Antibody variants against a bacterial cyclase

The starting design is an antibody Fv, made of a heavy chain (HC) and a light chain (LC), that sits against a helical stretch of a bacterial cyclase and reaches across to a neighbouring loop and strand. All structures and outcomes here are computational predictions, and none has been measured in an experiment.

Target sequence: MKVLISMEISQGYEHWKKVFESHEEARSNAGIGTIFYAREAANESKIHACMEVESMEVLGAFMSLPENAKIIEEAGHVPDSTVLTPLVD

Starting design: VH: QVQLVQSGAEVKKPGASVKVSCKASGYGNTYIILNWMRQAPGQGLEWMGWIELNSGDTTYADKFQGRVTFTLDTSISTAYMELSRLRSDDTAVYYCARLFILALSRNGNNNIWGQGTLVTVSS VL: DVVMTQSPLSLPVTLGQPASISCRSSQSVQLSKEINLLHWYLQKPGQSPQLLIYLASNRFSGVPDRFSGSGSGTDFTLKISRVEAEDVGVYYCMQSYQLPRTFGQGTKLEIK

Modelled complex:
Amino acid sequence: MKVLISMEISQGYEHWKKVFESHEEARSNAGIGTIFYAREAANESKIHACMEVESMEVLGAFMSLPENAKIIEEAGHVPDSTVLTPLVD
Amino acid sequence: QVQLVQSGAEVKKPGASVKVSCKASGYGNTYIILNWMRQAPGQGLEWMGWIELNSGDTTYADKFQGRVTFTLDTSISTAYMELSRLRSDDTAVYYCARLFILALSRNGNNNIWGQGTLVTVSS
Amino acid sequence: DVVMTQSPLSLPVTLGQPASISCRSSQSVQLSKEINLLHWYLQKPGQSPQLLIYLASNRFSGVPDRFSGSGSGTDFTLKISRVEAEDVGVYYCMQSYQLPRTFGQGTKLEIK
């Protein structure tokens, strides 16, 4: 299934991108594929990342592991800004 | 401070149906799955299935397929579990719960159980 | 279905002593090296179940550090380093690796 993950970031896009890309192997090993990621043209602090996952449980488990939650925070993710939108073709 | 508040205890005769409600605060456009479990007196927990609150899509455990129906009334933020053709071994406490974990939420929307609803089936 | 088998089913413990509960699954519930889709719940007398440990080894918010979880794949353990009176209840493991979600039979912990 595809899921759009929307979030705000506090440390700039280039910093977020660097941390996000460094975490790709961990996501791939958990069965989480990256389809795309981008910042909003009108609001460069707003990120949209589209992921492919087997289930929402997989995504939730990965993001809930303390080491992964810490890396996401270090990327500059603003707490409570995340919106998950399941997508269908 | 999300809470799940269930309807009160019910006493039913064999062959009847029961409909248990589960009212939630804080339903939004965030992806949420509501699980239904039951627990017979002195017994363990048994998963009955779930409903996805955005789509209304349901999944039922095979044991309950054909006897259980999950529904939503989004206008009052309430989910329902209806179990038909009741038998004495359906006597149990029925729970609704959010079991999905998402660490990026500080509001504690994961791991929230209703208080339980006792359904007694007796002749 | 994934069958979850707990041991022991009854666990009388002296106050202040350690306790250990085993959970074994009929197939692996490991998604990745660091992700095991296995969780521990405590149901205190007269209450709804509450999450203690998620993803095999992570304490849920507010859970005392005397509780710990370990294991991977098919074999998991919940430990209590020093049992307190408020730890009385029934402990369940639950897998979320596949549908249907399944619970162990429960382990009733009592103070003897």

Residues are numbered sequentially along each chain, not by an antibody scheme. CDR-H3 lies at the centre of the interface, where HC Phe100, Leu102 and Leu104 cover nonpolar surface around target Met56, Met63 and Ile72, and the loop's backbone hydrogen-bonds to target Ser64. HC Tyr31 rests on target Met56 and Pro86. The LC follows the target from Val58 to Pro66, and LC Ser96 and Arg101 make polar contacts with target Glu57. Each variant is made from, and compared with, the best design so far, called the parent sequence.

Q: What does LC Ile35Leu, in CDR-L1, do?

A: Predicted affinity falls. Isoleucine lies against target Phe62 and Leu65, whereas leucine keeps Leu65 but trades Phe62 for the small Ala61. HC Arg106 also loses its packing against target Pro79. The two side chains are equal in size, so shape probably makes the difference.

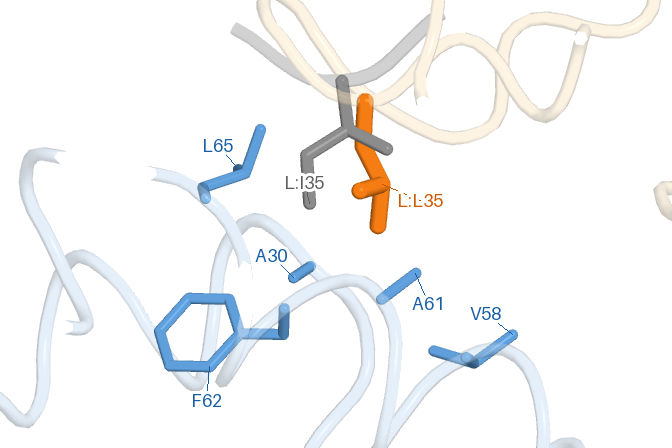
LC Ile35Leu, with the old side chain in gray, the new one in orange, and target residues including Ala61, Phe62 and Leu65 in blue. Here and below, any dashes link polar atoms that lie close in one sampled model; the description keeps to bonds found in a majority of the models.

Q: How does LC Glu34Gln, in the same loop, fare?

A: Predicted affinity is about the same, and the parent sequence stays. Glutamate sits near the like charge of target Glu67, while neutral glutamine only grazes target Leu65 and Glu67. Any repulsion here seems to cost little.

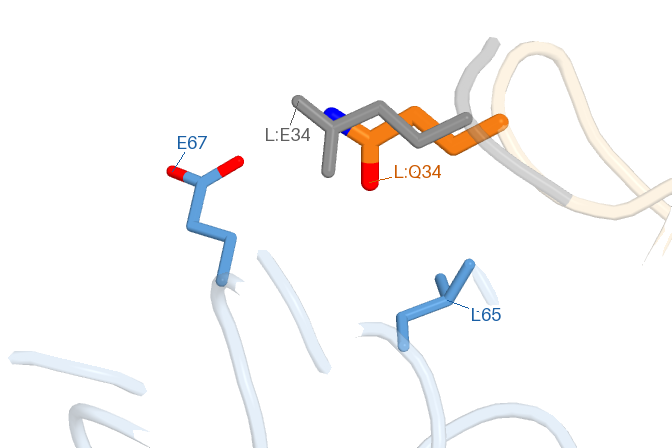
LC Glu34Gln beside target Leu65 and Glu67.

Q: What happens with HC Tyr31Val in CDR-H1 and HC Arg106Met in CDR-H3 together?

A: Predicted affinity falls sharply. In the parent sequence, the tyrosine covers target Met56 and Pro86, and the arginine lies along target Pro79 and Asp80, with a backbone hydrogen bond to the latter. The variant cannot be placed reliably on the target, and this result alone does not separate the two mutations.

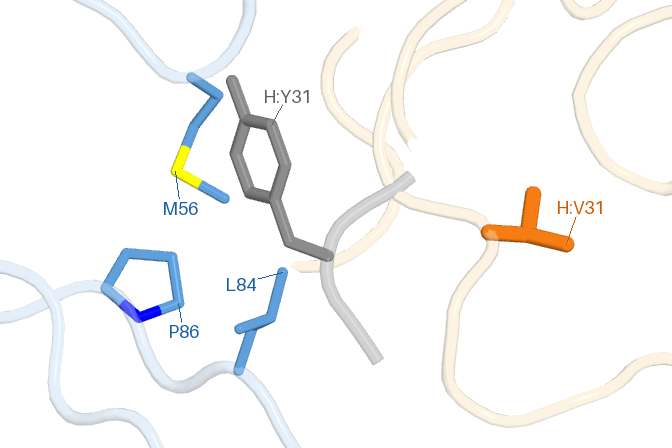
HC Tyr31Val, with the variant laid onto the parent sequence's pose, near target Met56, Leu84 and Pro86.

Q: What does HC Leu104Ile, in CDR-H3, do?

A: Predicted affinity rises, and this variant becomes the parent sequence. Leucine touches target Met63, Ile72 and His77, while isoleucine settles against target Ala69 in a helix and Thr82 in the strand. Branching closer to the backbone may fit that space better, enough to outweigh the lost packing between HC Arg106 and target Pro79.

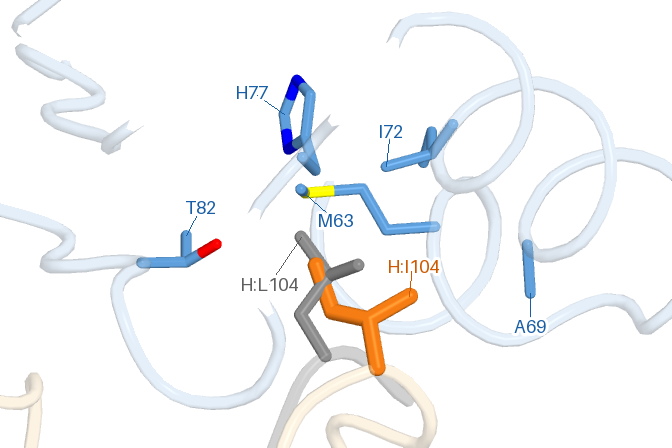
HC Leu104Ile among target Met63, Ala69, Ile72, His77 and Thr82.

Q: And HC Phe100Leu, also in CDR-H3?

A: Predicted affinity is much lower. The ring spans target Met56, Gly60 and Leu84, but leucine meets only target Glu57. Contacts also disappear between HC Leu102 and target Met63, HC Ile104 and target Ala69, and LC Leu37 and target Glu57. A broad ring probably fills the room that glycine leaves on the helix and steadies the surrounding loop.

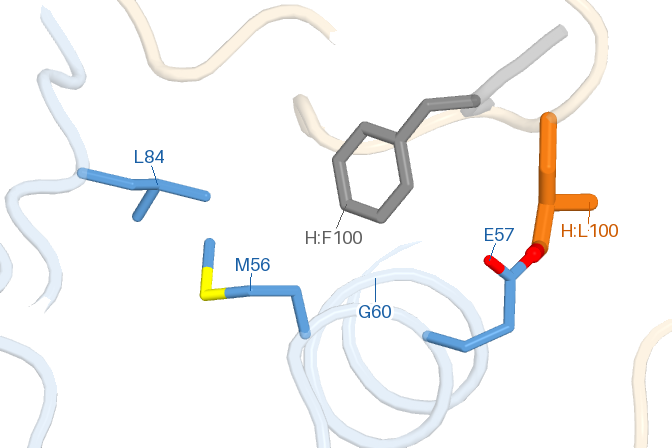
HC Phe100Leu with target Met56, Glu57, Gly60 and Leu84.

Q: What follows from LC Leu55Asn, in CDR-L2?

A: There is a large fall in predicted affinity. Leucine sits on target Ala61, Ser64 and Leu65, whereas asparagine just brushes Ala61. LC Leu37 and Ser96 also stop packing against target Glu57. A polar amide is likely a poor match for this mostly nonpolar patch.

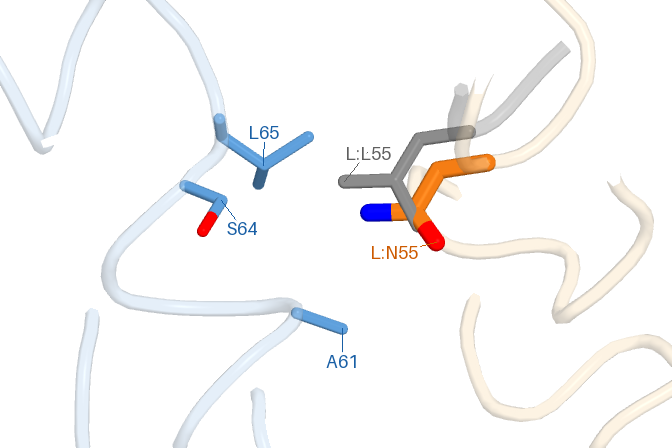
LC Leu55Asn facing target Ala61, Ser64 and Leu65.

Q: What does HC Tyr31Val do by itself?

A: Predicted affinity falls steeply. Tyrosine now contacts target Met56, Leu84 and Pro86, and with valine no dependable binding pose emerges. This mutation is therefore damaging even without HC Arg106Met, plausibly because valine is too short to span helix and strand.

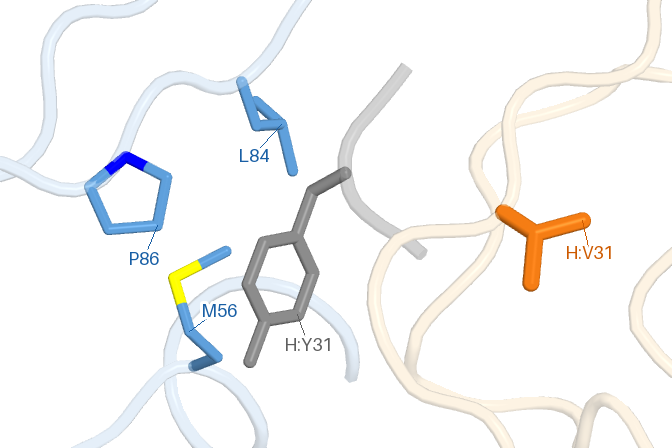
HC Tyr31Val, with the variant overlaid on the parent sequence's pose, beside target Met56, Leu84 and Pro86.

Q: What happens with HC Asn107Asp in CDR-H3 and LC Tyr97Arg in CDR-L3 together?

A: Predicted affinity is higher, and both mutations join the parent sequence. HC Asn107 touches target Asp80, while the aspartate has no lasting contact in this variant. LC Tyr97 has no stable partner, but arginine forms a salt bridge with target Glu54. LC Leu37 also takes over from LC Ile35 against target Ala61. The new charge pair is an appealing explanation, though neither mutation is tested alone.

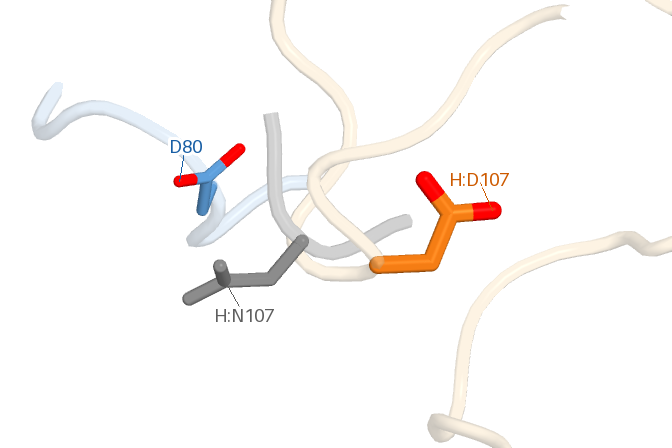
HC Asn107Asp near target Asp80.

Q: How does HC Tyr31Val fare in this new parent sequence?

A: Predicted affinity is lower, though the drop is less severe than before. Valine keeps none of tyrosine's contacts with target Met56, Leu84 and Pro86, and HC Phe100 loses target Leu84 too. The newly carried mutations may cushion the loss of the ring.

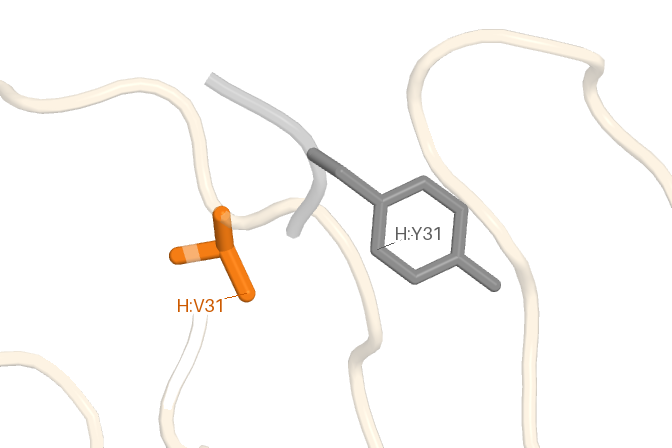
HC Tyr31Val, with the old binder laid onto the new pose and no target residue close enough to draw.

Q: What about LC Tyr54Ile in the framework, combined with LC Arg97Tyr?

A: Predicted affinity is far lower. In the parent sequence, LC Tyr54 lightly touches target Ser64 and Pro66, and LC Arg97 pairs with target Glu54. The variant has no trustworthy pose. Restoring tyrosine removes the charge needed for the salt bridge, but either mutation could be responsible.

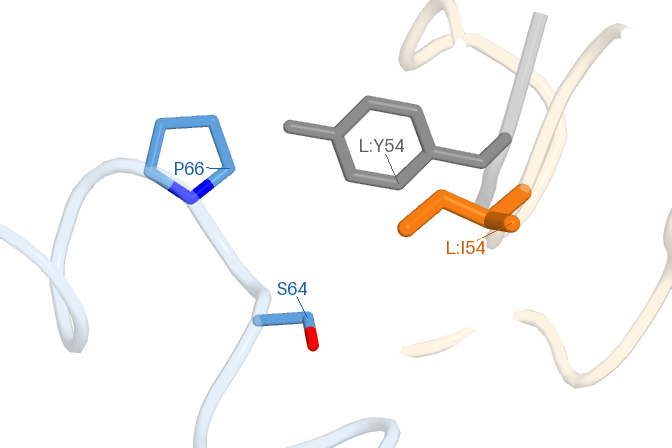
LC Tyr54Ile near target Ser64 and Pro66.

Q: What does HC Tyr31Leu do?

A: Predicted affinity falls. Leucine finds no steady hold where tyrosine covers target Met56, Leu84 and Pro86. HC Ile33 picks up target Met56, but HC Leu102 loses target Leu84 and HC Ile104 loses target Met63. Taken with valine, this suggests that nonpolar character cannot replace the reach and flat face of tyrosine.

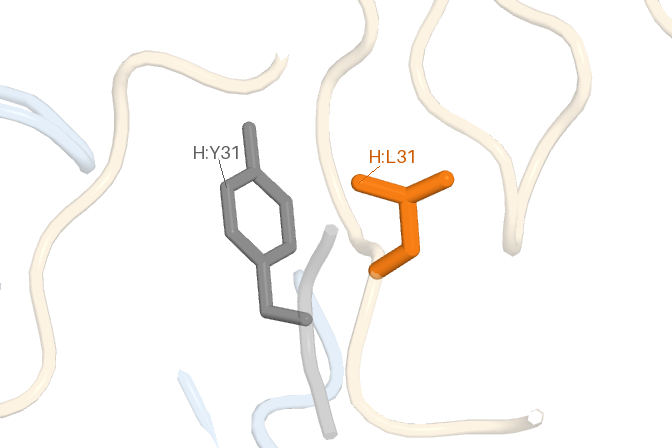
HC Tyr31Leu, with the old binder laid onto the new pose and no target residue near enough to show.

Q: What does LC Tyr54Ile do by itself?

A: Predicted affinity falls a long way, even with LC Arg97 in place. Tyrosine skims target Ser64 and Pro66, isoleucine skims only Ser64, and LC Leu37 loses target Ala61. Such small contact changes do not explain so large an effect. The ring may instead support the nearby binding loops.

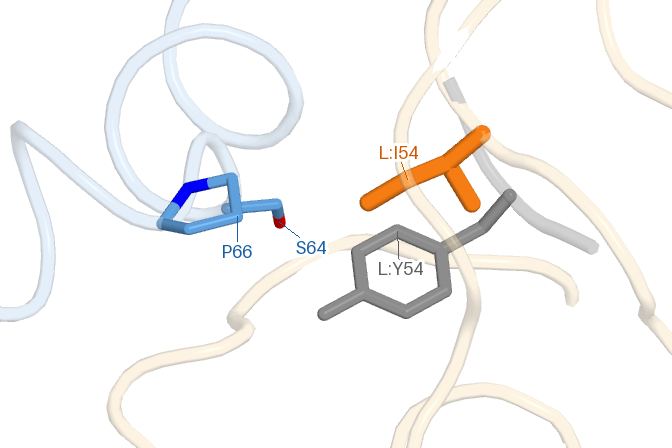
LC Tyr54Ile alongside target Ser64 and Pro66.

Q: How do HC Ser105Thr in CDR-H3 and LC Leu55Pro fare together?

A: The pair gives a much lower predicted affinity. Serine hardly reaches target Asp80, while threonine rests on target Thr82 and Leu84. Proline keeps target Ala61 but gives up leucine's contacts with target Ser64 and Leu65. Elsewhere, HC Leu102 shifts from target Met63 to Leu59, and HC Phe100 loses target Leu84. Target Ser64 loses its hydrogen bond with the HC Ile101 backbone and gains one with LC Asn58. Proline is a reasonable suspect, given the asparagine result at that position, but its effect is not isolated.

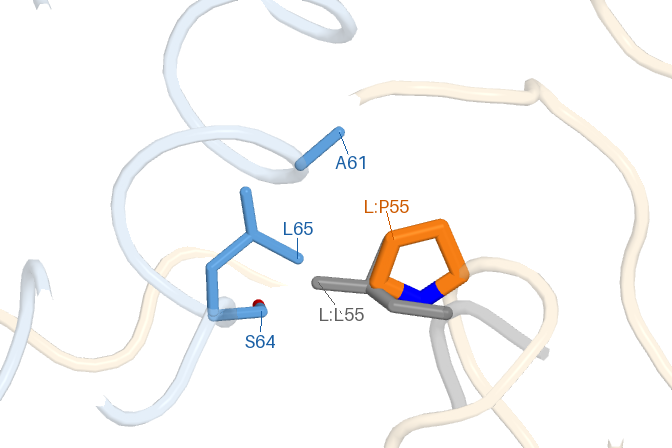
LC Leu55Pro facing target Ala61, Ser64 and Leu65.

Q: What follows from HC Leu102Arg, in CDR-H3?

A: Predicted affinity falls heavily. Leucine nestles against target Met63 and Leu84, whereas arginine makes only glancing contact with target Ser64. HC Phe100 loses target Leu84, and LC Leu37 loses target Ala61. This nonpolar site probably cannot accommodate a long, charged side chain.

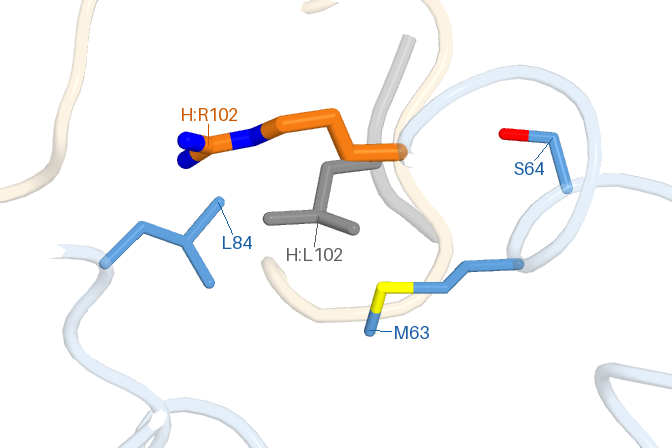
HC Leu102Arg with target Met63, Ser64 and Leu84.

Q: What does HC Ile33Glu, in CDR-H1, do?

A: Predicted affinity rises, and the mutation is kept. Isoleucine has no regular target contact, and glutamate lands near target Glu57, where repulsion would be expected. HC Leu102 also loses target Leu84, and LC Leu37 loses target Ala61. However, the backbone of HC Tyr31 gains a hydrogen bond to the backbone of target Leu84. The glutamate's own contacts do not explain the gain, which may come from CDR-H1 settling against the strand.

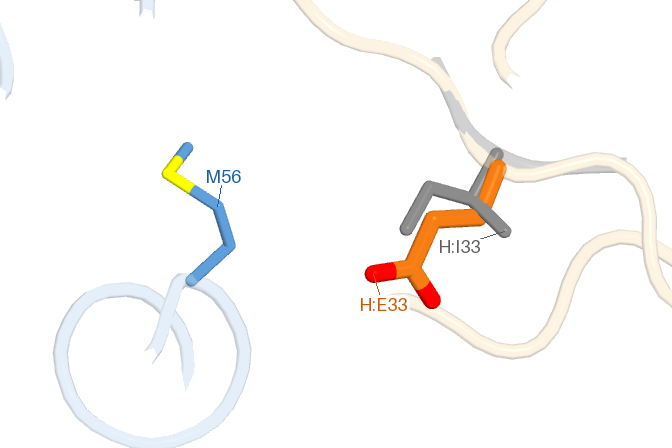
HC Ile33Glu near target Met56.

The best design overall carries HC Ile33Glu, Leu104Ile and Asn107Asp together with LC Tyr97Arg. Its predicted affinity is far higher than that of the starting design, and its interface is modelled with confidence.

Final design: VH: QVQLVQSGAEVKKPGASVKVSCKASGYGNTYIELNWMRQAPGQGLEWMGWIELNSGDTTYADKFQGRVTFTLDTSISTAYMELSRLRSDDTAVYYCARLFILAISRDGNNNIWGQGTLVTVSS VL: DVVMTQSPLSLPVTLGQPASISCRSSQSVQLSKEINLLHWYLQKPGQSPQLLIYLASNRFSGVPDRFSGSGSGTDFTLKISRVEAEDVGVYYCMQSRQLPRTFGQGTKLEIK

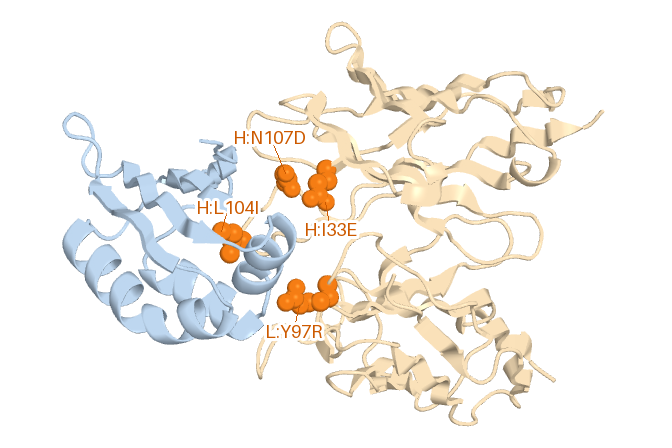
The whole final complex, with the target in pale blue, the binder in pale orange and the side chains that differ from the start as orange spheres.

Against this target, the predictions favor closely fitted nonpolar side chains at the centre. Aromatic rings at HC 31 and 100 cover target Met56 and Leu84, leucine at HC 102 meets target Met63, and isoleucine at HC 104 fits among target Met63, Ala69, Ile72 and Thr82. LC Ile35 and Leu55 cover target Ala61, Phe62 and Leu65, and LC Tyr54 matters despite little direct contact.

Around that core, the favored design makes backbone hydrogen bonds to target Ser64, Asp80 and Leu84, and LC Arg97 and Arg101 pair with target Glu54 and Glu57, respectively. The predictions argue against swapping the aromatic rings at HC 31, HC 100 and LC 54 for smaller aliphatic groups, or putting polar or charged side chains at LC 55 and HC 102. Nearby like charges need not always be avoided: neutralizing LC Glu34 changes little, and glutamate is favored over isoleucine at HC 33.